# Substitutions in an antibody Fv against the fructose PTS EIIB domain

The target was the PTS EIIB type-2 domain of the fructose-specific PTS system EIIB'BC component from Escherichia coli.

Target sequence (residues written without a prefix): MKTLLIIDANLGQARAYMAKTLLGAAARKAKLEIIDNPNDAEMAIVLGDSIPNDSALNGKNVWLGDISRAVAHPELFLSEAKGHA

Starting Fv (heavy chain H: and light chain L:, each numbered sequentially): VH: QVQLQQSGPRLVRPSQTLSLTCAISGDSITRAFVYWSWIRQSPSRGLEWLGRTAVYRSVRNEYAVSVKSRITVNPDTSRNQFTLQLNSVTPEDTALYYCARTTSYSFSDTFRYWGQGTLVTVSS VL: QSALTQPASVSGSPGQSITISCTGTSSDTLEYAEVTWYQQHPDKAPKVLLYYDDRRSSGVSSRFSGSKSGNTASLTISGLQAEDQADYHCSSETRDEAVVFGGGTKLTVL

A model of the two together, with the target as the first chain:
Amino acid sequence: MKTLLIIDANLGQARAYMAKTLLGAAARKAKLEIIDNPNDAEMAIVLGDSIPNDSALNGKNVWLGDISRAVAHPELFLSEAKGHA
Amino acid sequence: QVQLQQSGPRLVRPSQTLSLTCAISGDSITRAFVYWSWIRQSPSRGLEWLGRTAVYRSVRNEYAVSVKSRITVNPDTSRNQFTLQLNSVTPEDTALYYCARTTSYSFSDTFRYWGQGTLVTVSS
Amino acid sequence: QSALTQPASVSGSPGQSITISCTGTSSDTLEYAEVTWYQQHPDKAPKVLLYYDDRRSSGVSSRFSGSKSGNTASLTISGLQAEDQADYHCSSETRDEAVVFGGGTKLTVL
């Protein structure tokens, strides 16, 4: 499933960096297809406080993810996100 | 569709402040999940990211360590633009300056939209 | 110095394959962070070729491919063509810097 992974700009640098590096490794192991073209994506994972009204999310299965959980248990987090799709 | 139009002086004296403006059309500076950056390029140092601003919900700025003490990036939501100020310039700040928008739709931040570039010379 | 090291220049003949390396100056930078590759022709802004280590941007030829092993990322261009003559840049991030660029590689097609 082609997926957008979106990091909320309000996250602190250390948490954002940690989430990106941990989830990058986990997503590759899970063979999750992370892409950066909204037109091709079926799903979006948003790491942040809320889901914004943005056209990139139109027509997609949107999952609001808890960044603390993503950092603590990245592989489980991605497994849960895939299960919701 | 998204266009970034740069403006500002091309010649700056040593010790002065370099100031550049990037006007945005086809997008909003407050768009979620994007960063608005300044990048410069010189033959001796190649591409250097200088700093960025993100404006969705709150202003968050981040700066490169090498210029952190001298740089400010200011968003202006009413004019849909952002500025670079680099204080106390020296000839080593001579470079081609770009503004750019980073997408954040993947783990890899990418610069897909660039201004036209402004060659700034710092010289007496 | 740059957090990412690239060779200053690489050359090849039409039809050959070439590889451009990008190595973290700290021993584990690229082990944890993803790499983006840019192509830059003279007098133009850089264009994204690859993101997330090995994903091609829309419209980029399958002649361009990426890989990463340990702290070294590689851009491979197969079936080299004259229009591939350009500068190539890698970028990533570190714990302390949101964006870092390599020094750039000039590719000459002979």

All structures and binding outcomes described here were predicted by computation, and none was measured.

## Step 1: L:Y51T

The framework substitution L:Y51T gave a poorer predicted binder than the starting design, which remained the incumbent. Tyrosine had rested against target I35 and D36, hydrogen bonding to both the backbone and the side chain of D36. Threonine kept only the side-chain bond, which suggested that a hydroxyl could not replace the reach and surface of the ring.

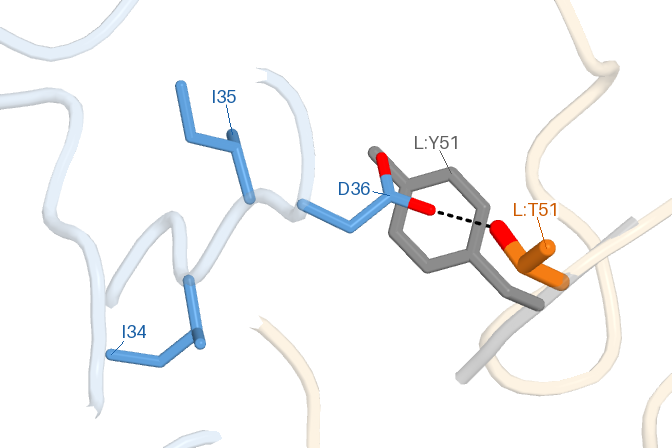
L:Y51T beside target I34, I35 and D36, with the old side chain in gray, the new one in orange and target residues in blue. Each close-up shows one of several predicted models, with close polar atoms joined by dashes; some don't hold up in repeat predictions, and the text doesn't count them.

## Step 2: H:S104M, H:Y105K, H:R112H and L:E93I

Together, H:S104M, H:Y105K, H:R112H and L:E93I came out far behind in the prediction and were dropped. In the incumbent, H:Y105 lay across target L4, I6, D36, P38 and A56, while H:S104 skimmed the strand from L5 to I7. H:R112 and L:E93 formed salt bridges with target D36 and K20, respectively. The variant could not be placed reliably on the target, so its contacts were unknown, and no single substitution could be blamed.

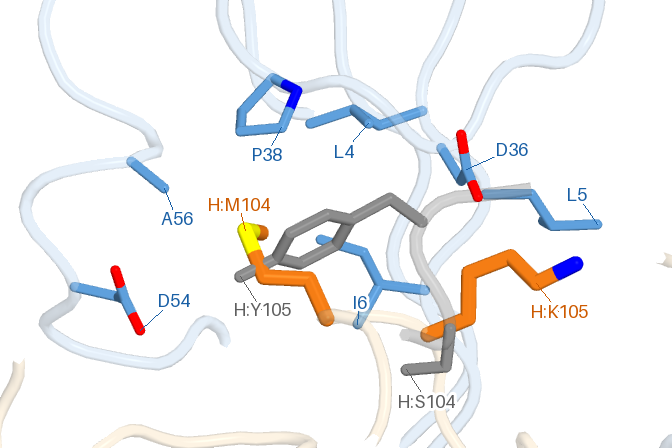
H:Y105K and H:S104M with target L4, L5, I6, D36 and P38.

## Step 3: L:A33S

L:A33S, in CDR-L1, was probably a poorer predicted binder and was not kept. Alanine had only grazed target T21, and serine found no lasting partner. Salt bridges were lost and gained elsewhere, but the local contacts offered little explanation.

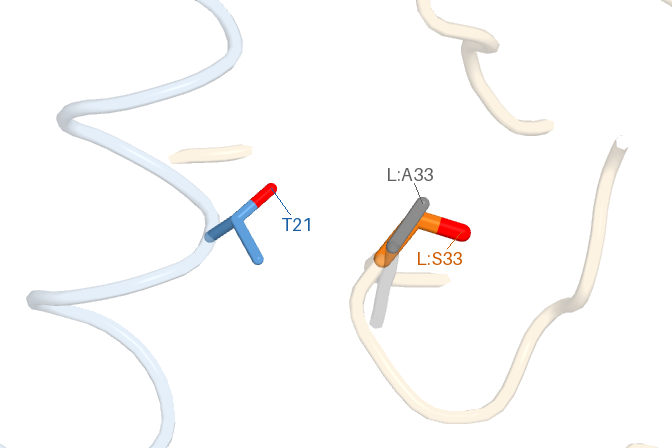
L:A33S near target T21.

## Step 4: L:Y51H

The calculation disfavored L:Y51H, so tyrosine stayed. Histidine still leaned against target D36 but lost the hydrogen bonds to it and the contact with I35. The salt bridge from H:R112 to D36 also disappeared. Like threonine, the smaller ring seemed unable to combine packing and hydrogen bonding along this target loop.

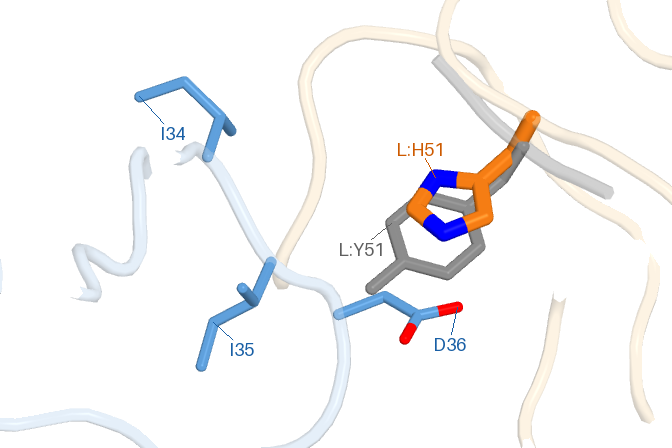
L:Y51H beside target I34, I35 and D36.

## Step 5: H:Y35W

H:Y35W, in CDR-H1, came out level with the incumbent in the prediction and was not adopted at this step. Either aromatic ring covered target A9. Elsewhere, a backbone hydrogen bond formed between H:S104 and target I7 while that between H:Y105 and target L5 was lost, among other shifts that may have cancelled out.

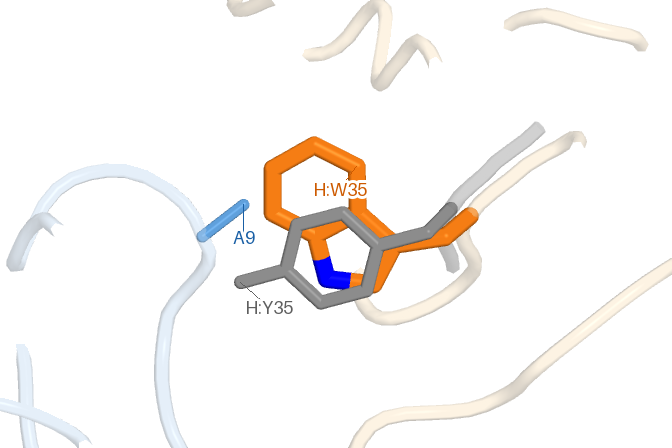
H:Y35W next to target A9.

## Step 6: H:R60N

H:R60N, in CDR-H2, produced a better predicted binder, which became the incumbent. Arginine had made only glancing contact with the target stretch from A9 to G12, whereas asparagine settled against A9. A neutral side chain plausibly suited this uncharged patch better than a long cation with no salt-bridge partner there. Farther away, H:T110 replaced L:Y51 in hydrogen bonding to the side chain of target D36, and L:E93 gained a bond to target Q13.

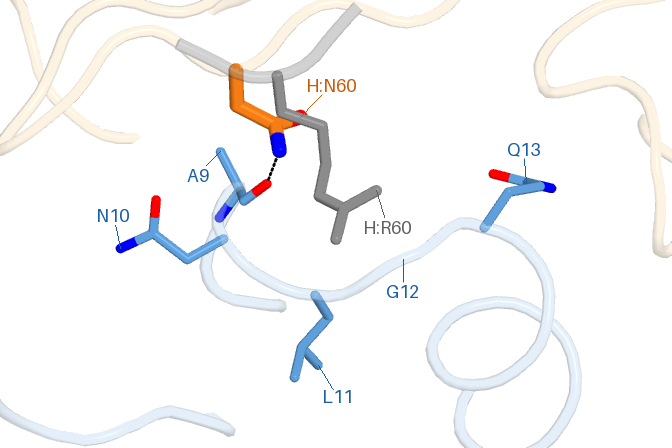
H:R60N along the target stretch from A9 to Q13.

## Step 7: H:F33Y, H:F107A, L:E34Y and L:Y51N

The combination of H:F33Y, H:F107A, L:E34Y and L:Y51N was predicted to destabilize the complex and was discarded. H:Y33 added a hydrogen bond to the backbone of target S50 but no longer met V46, D54 or L57. H:A107 lost the phenylalanine's contacts with target I6, I7 and L23. L:N51 hydrogen bonded to target D36 without the tyrosine's packing, and L:Y34 remained as peripheral as the glutamate. Reduced nonpolar contact was a plausible cause, although the individual effects could not be separated.

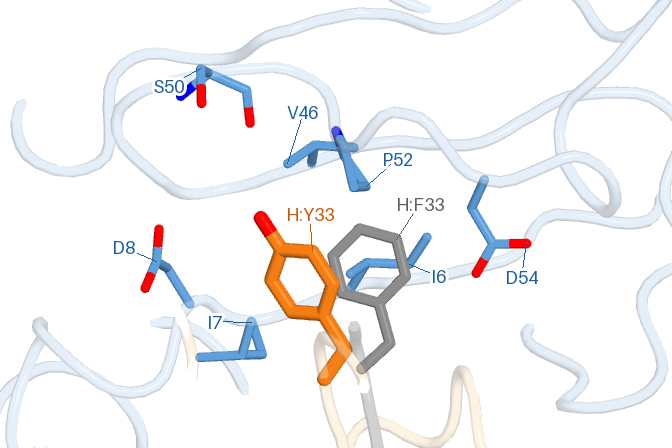
H:F33Y among target I6, I7, D8, V46, S50, P52 and D54.

## Step 8: L:T94A

With L:T94A, in CDR-L3, predicted binding was about unchanged, and threonine was retained. Both residues hydrogen bonded to target Q13 through their own backbone, which probably explained why trimming the side chain mattered so little.

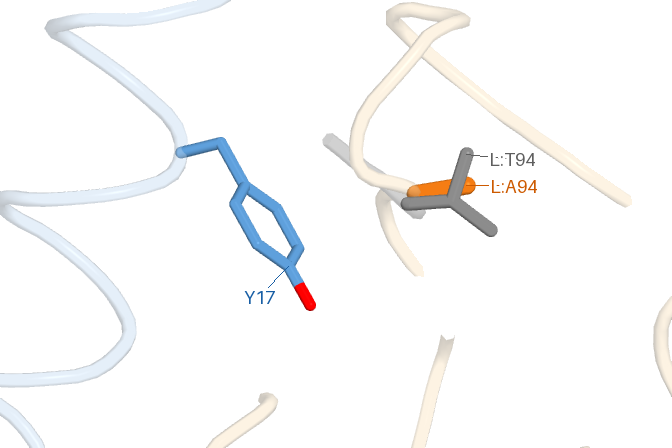
L:T94A near target Y17.

## Step 9: H:Y35W with H:N60 in place

Applied to the incumbent carrying H:N60, H:Y35W was slightly favored by the calculation and was carried forward. Tryptophan lay against target A9 just as tyrosine had, so the contacts did not account for the gain. Since H:N60 also touched A9, the value of the larger ring may have depended on its neighbors.

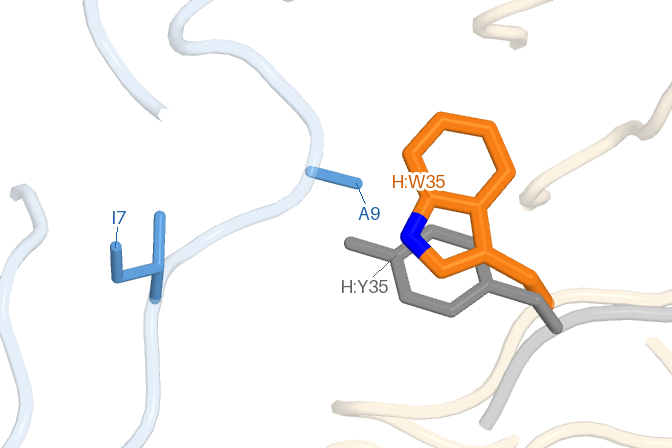
H:Y35W with target I7 and A9.

## Step 10: H:F107L, L:Y32D, L:E34F and L:E93D

The variant with H:F107L, L:Y32D, L:E34F and L:E93D came out slightly ahead in the prediction and took over as incumbent. H:L107 stayed against target K20 but exchanged L5, I7 and L23 for G24 and I34. L:F34 rested on target G24 and R28, which the glutamate had hardly reached; a helical glycine leaves an exposed patch that a flat ring can cover.

L:D32 kept the contact with target T21. L:D93 retained target Y17 and the K20 salt bridge but lost the hydrogen bond to Q13. In addition, H:S104 paired its backbone with target I7 as H:Y105 lost its pairing with L5. The modest gain could be credited only to the group.

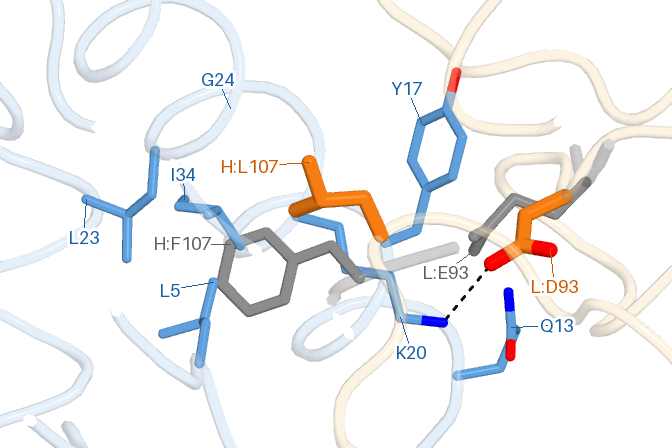
H:F107L and L:E93D with target L5, Q13, Y17, K20, L23, G24 and I34.

## Step 11: H:Y105S

The calculation neither favored nor disfavored H:Y105S, in CDR-H3, and the incumbent stood. Tyrosine had spanned target L4, I6, D36 and P38, while serine reached only I6. New hydrogen bonds from H:A32, H:Y56 and H:R57 to the target loop between I51 and D54 may have compensated, or the ring may have contributed less than its footprint implied.

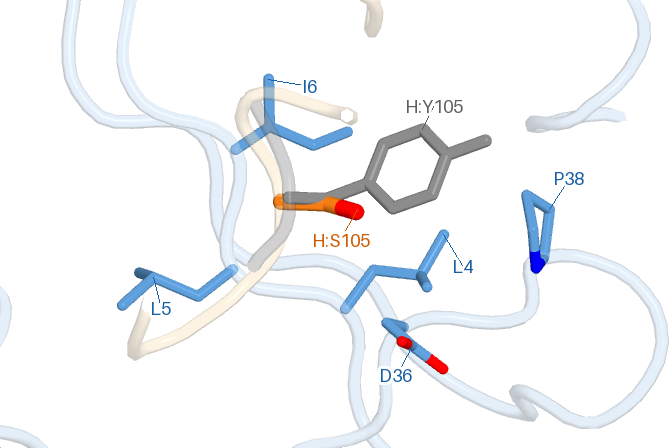
H:Y105S with target L4, L5, I6, D36 and P38.

## Step 12: H:S104Y

H:S104Y made a poorer predicted binder and was set aside. Serine had formed a backbone-to-backbone hydrogen bond with target I7. Tyrosine lost that bond and lay against I6 and A9 instead, while H:Y105 parted from target I6 and H:L107 from K20. The bulky ring probably disturbed the fit of CDR-H3 along the target strand.

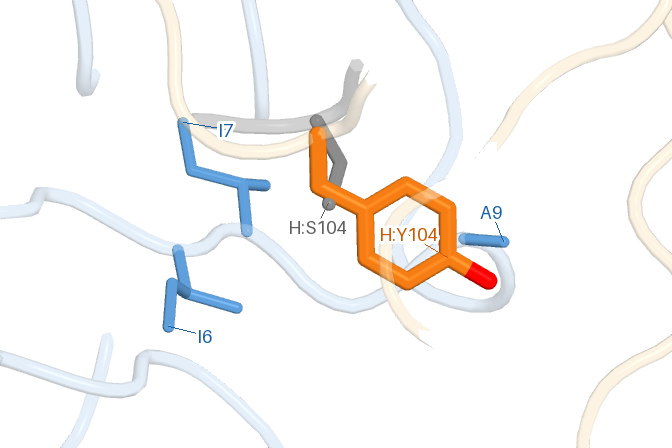
H:S104Y beside target I6, I7 and A9.

## Step 13: H:R57G

H:R57G ran about even with the incumbent in the prediction and was not kept. Arginine had supplied a salt bridge to target D8 and a hydrogen bond to S50, whereas glycine made no consistent contact. Neighboring H:Y56 shifted from target P52 to A9. That shift may have offset the loss, or the polar contacts may have been worth little once the cost of shedding water was paid.

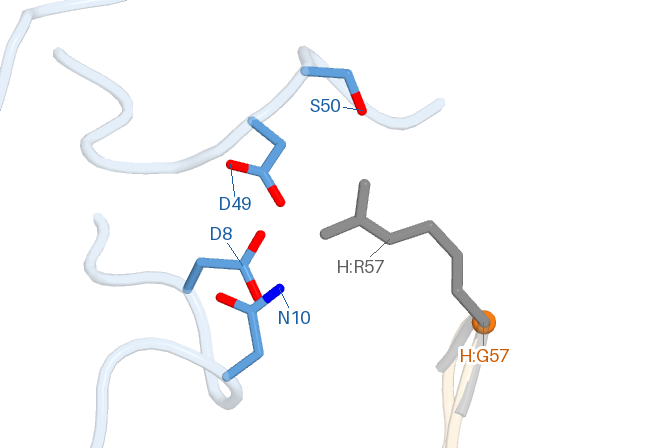
H:R57G with target D8, N10, D49 and S50.

## Step 14: L:D93Q

L:D93Q was predicted to stabilize the complex slightly and entered the incumbent. Glutamine gave up the aspartate's salt bridge with target K20, stayed against Y17 and hydrogen bonded to Q13, while L:R95 gained contact with target A14. Glutamate had also been able to reach Q13, so length may have mattered more than charge here, particularly as K20 still had a partner in H:D109.

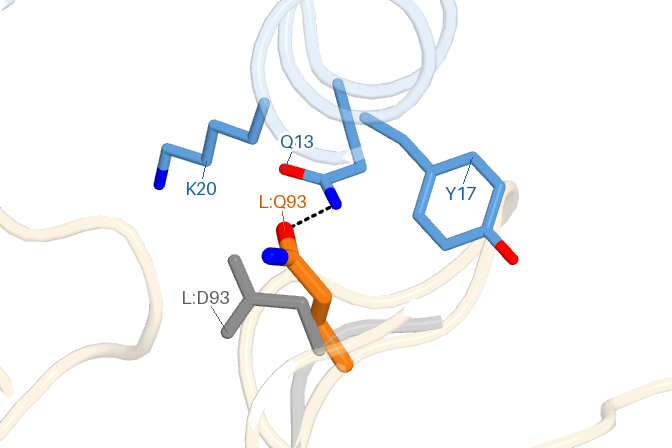
L:D93Q with target Q13, Y17 and K20.

## Step 15: H:L107D

The calculation strongly disfavored H:L107D, and leucine remained. Leucine had nestled against target K20 and I34. Aspartate formed a salt bridge with K20 but lost I34 and brought its negative charge close to target D36. The backbone bond between H:S104 and target I7 also vanished. Repulsion and lost nonpolar packing apparently far outweighed the new ion pair.

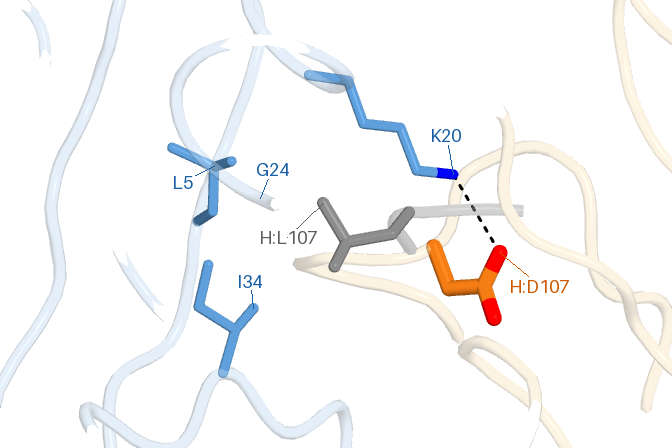
H:L107D among target L5, K20, G24 and I34.

## Step 16: H:N60Y

H:N60Y gave a comparable predicted binder, so asparagine was retained. Both side chains lay against target A9 and N10. Given the earlier result with arginine, this suggested that the site preferred an uncharged residue and was tolerant of size.

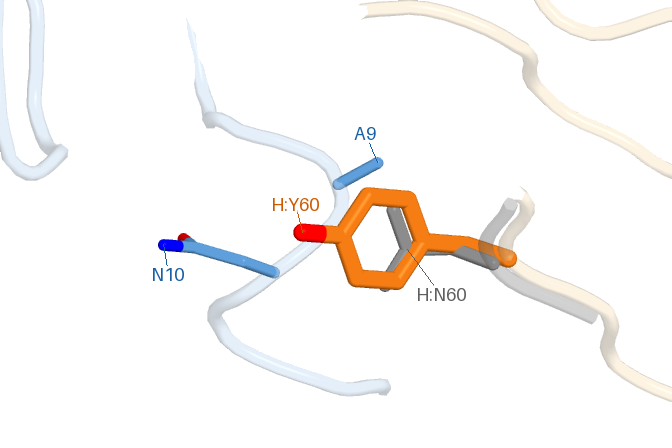
H:N60Y beside target A9 and N10.

## The final design

The best design in the series was the incumbent from step 14, a far better predicted binder than the start. It carried H:Y35W, H:R60N, H:F107L, L:Y32D, L:E34F and L:E93Q, and its interface was modelled with confidence.

Final sequence: VH: QVQLQQSGPRLVRPSQTLSLTCAISGDSITRAFVWWSWIRQSPSRGLEWLGRTAVYRSVNNEYAVSVKSRITVNPDTSRNQFTLQLNSVTPEDTALYYCARTTSYSLSDTFRYWGQGTLVTVSS VL: QSALTQPASVSGSPGQSITISCTGTSSDTLEDAFVTWYQQHPDKAPKVLLYYDDRRSSGVSSRFSGSKSGNTASLTISGLQAEDQADYHCSSQTRDEAVVFGGGTKLTVL

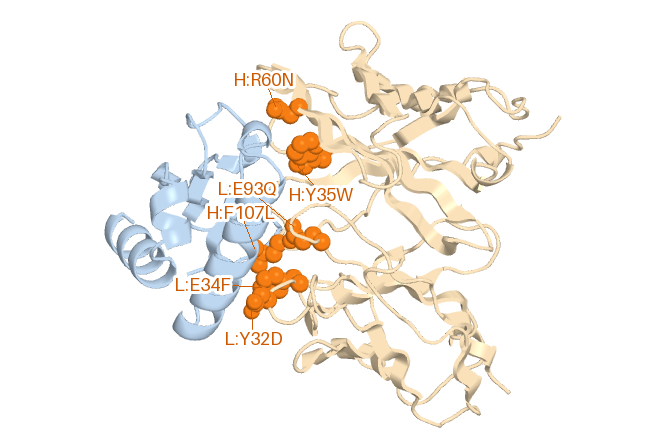
The whole final complex, with the target in pale blue, the binder in pale orange and side chains that differ from the start as orange spheres.

## What the predictions favored against this target

CDR-H3 carried a sensitive part of the interface. The predictions favored a small residue at H:104, its backbone paired with target I7, and a sizeable nonpolar one at H:107, against target K20 and I34. Alongside these, H:D109 and H:R112 matched the charges of target K20 and D36, although neither was varied alone.

Around that loop, the favored design used aromatic rings. Tyrosine at L:51, against target D36, was preferred to smaller residues, and tryptophan at H:35 had at most a slight edge over tyrosine on target A9. H:F33 covered target I6 and P52, and L:F34 covered G24 and R28, but the evidence for both came from grouped substitutions. Neutral side chains were preferred at H:60, beside target A9 and N10, and slightly at L:93, where glutamine reached target Q13. The side chains of H:R57, H:Y105 and L:T94 could each be trimmed with little predicted effect.

The changes to avoid, by these predictions, were shortening L:Y51, adding bulk at H:104 and, above all, placing a negative charge at H:107 near target D36, even when it gained a salt bridge.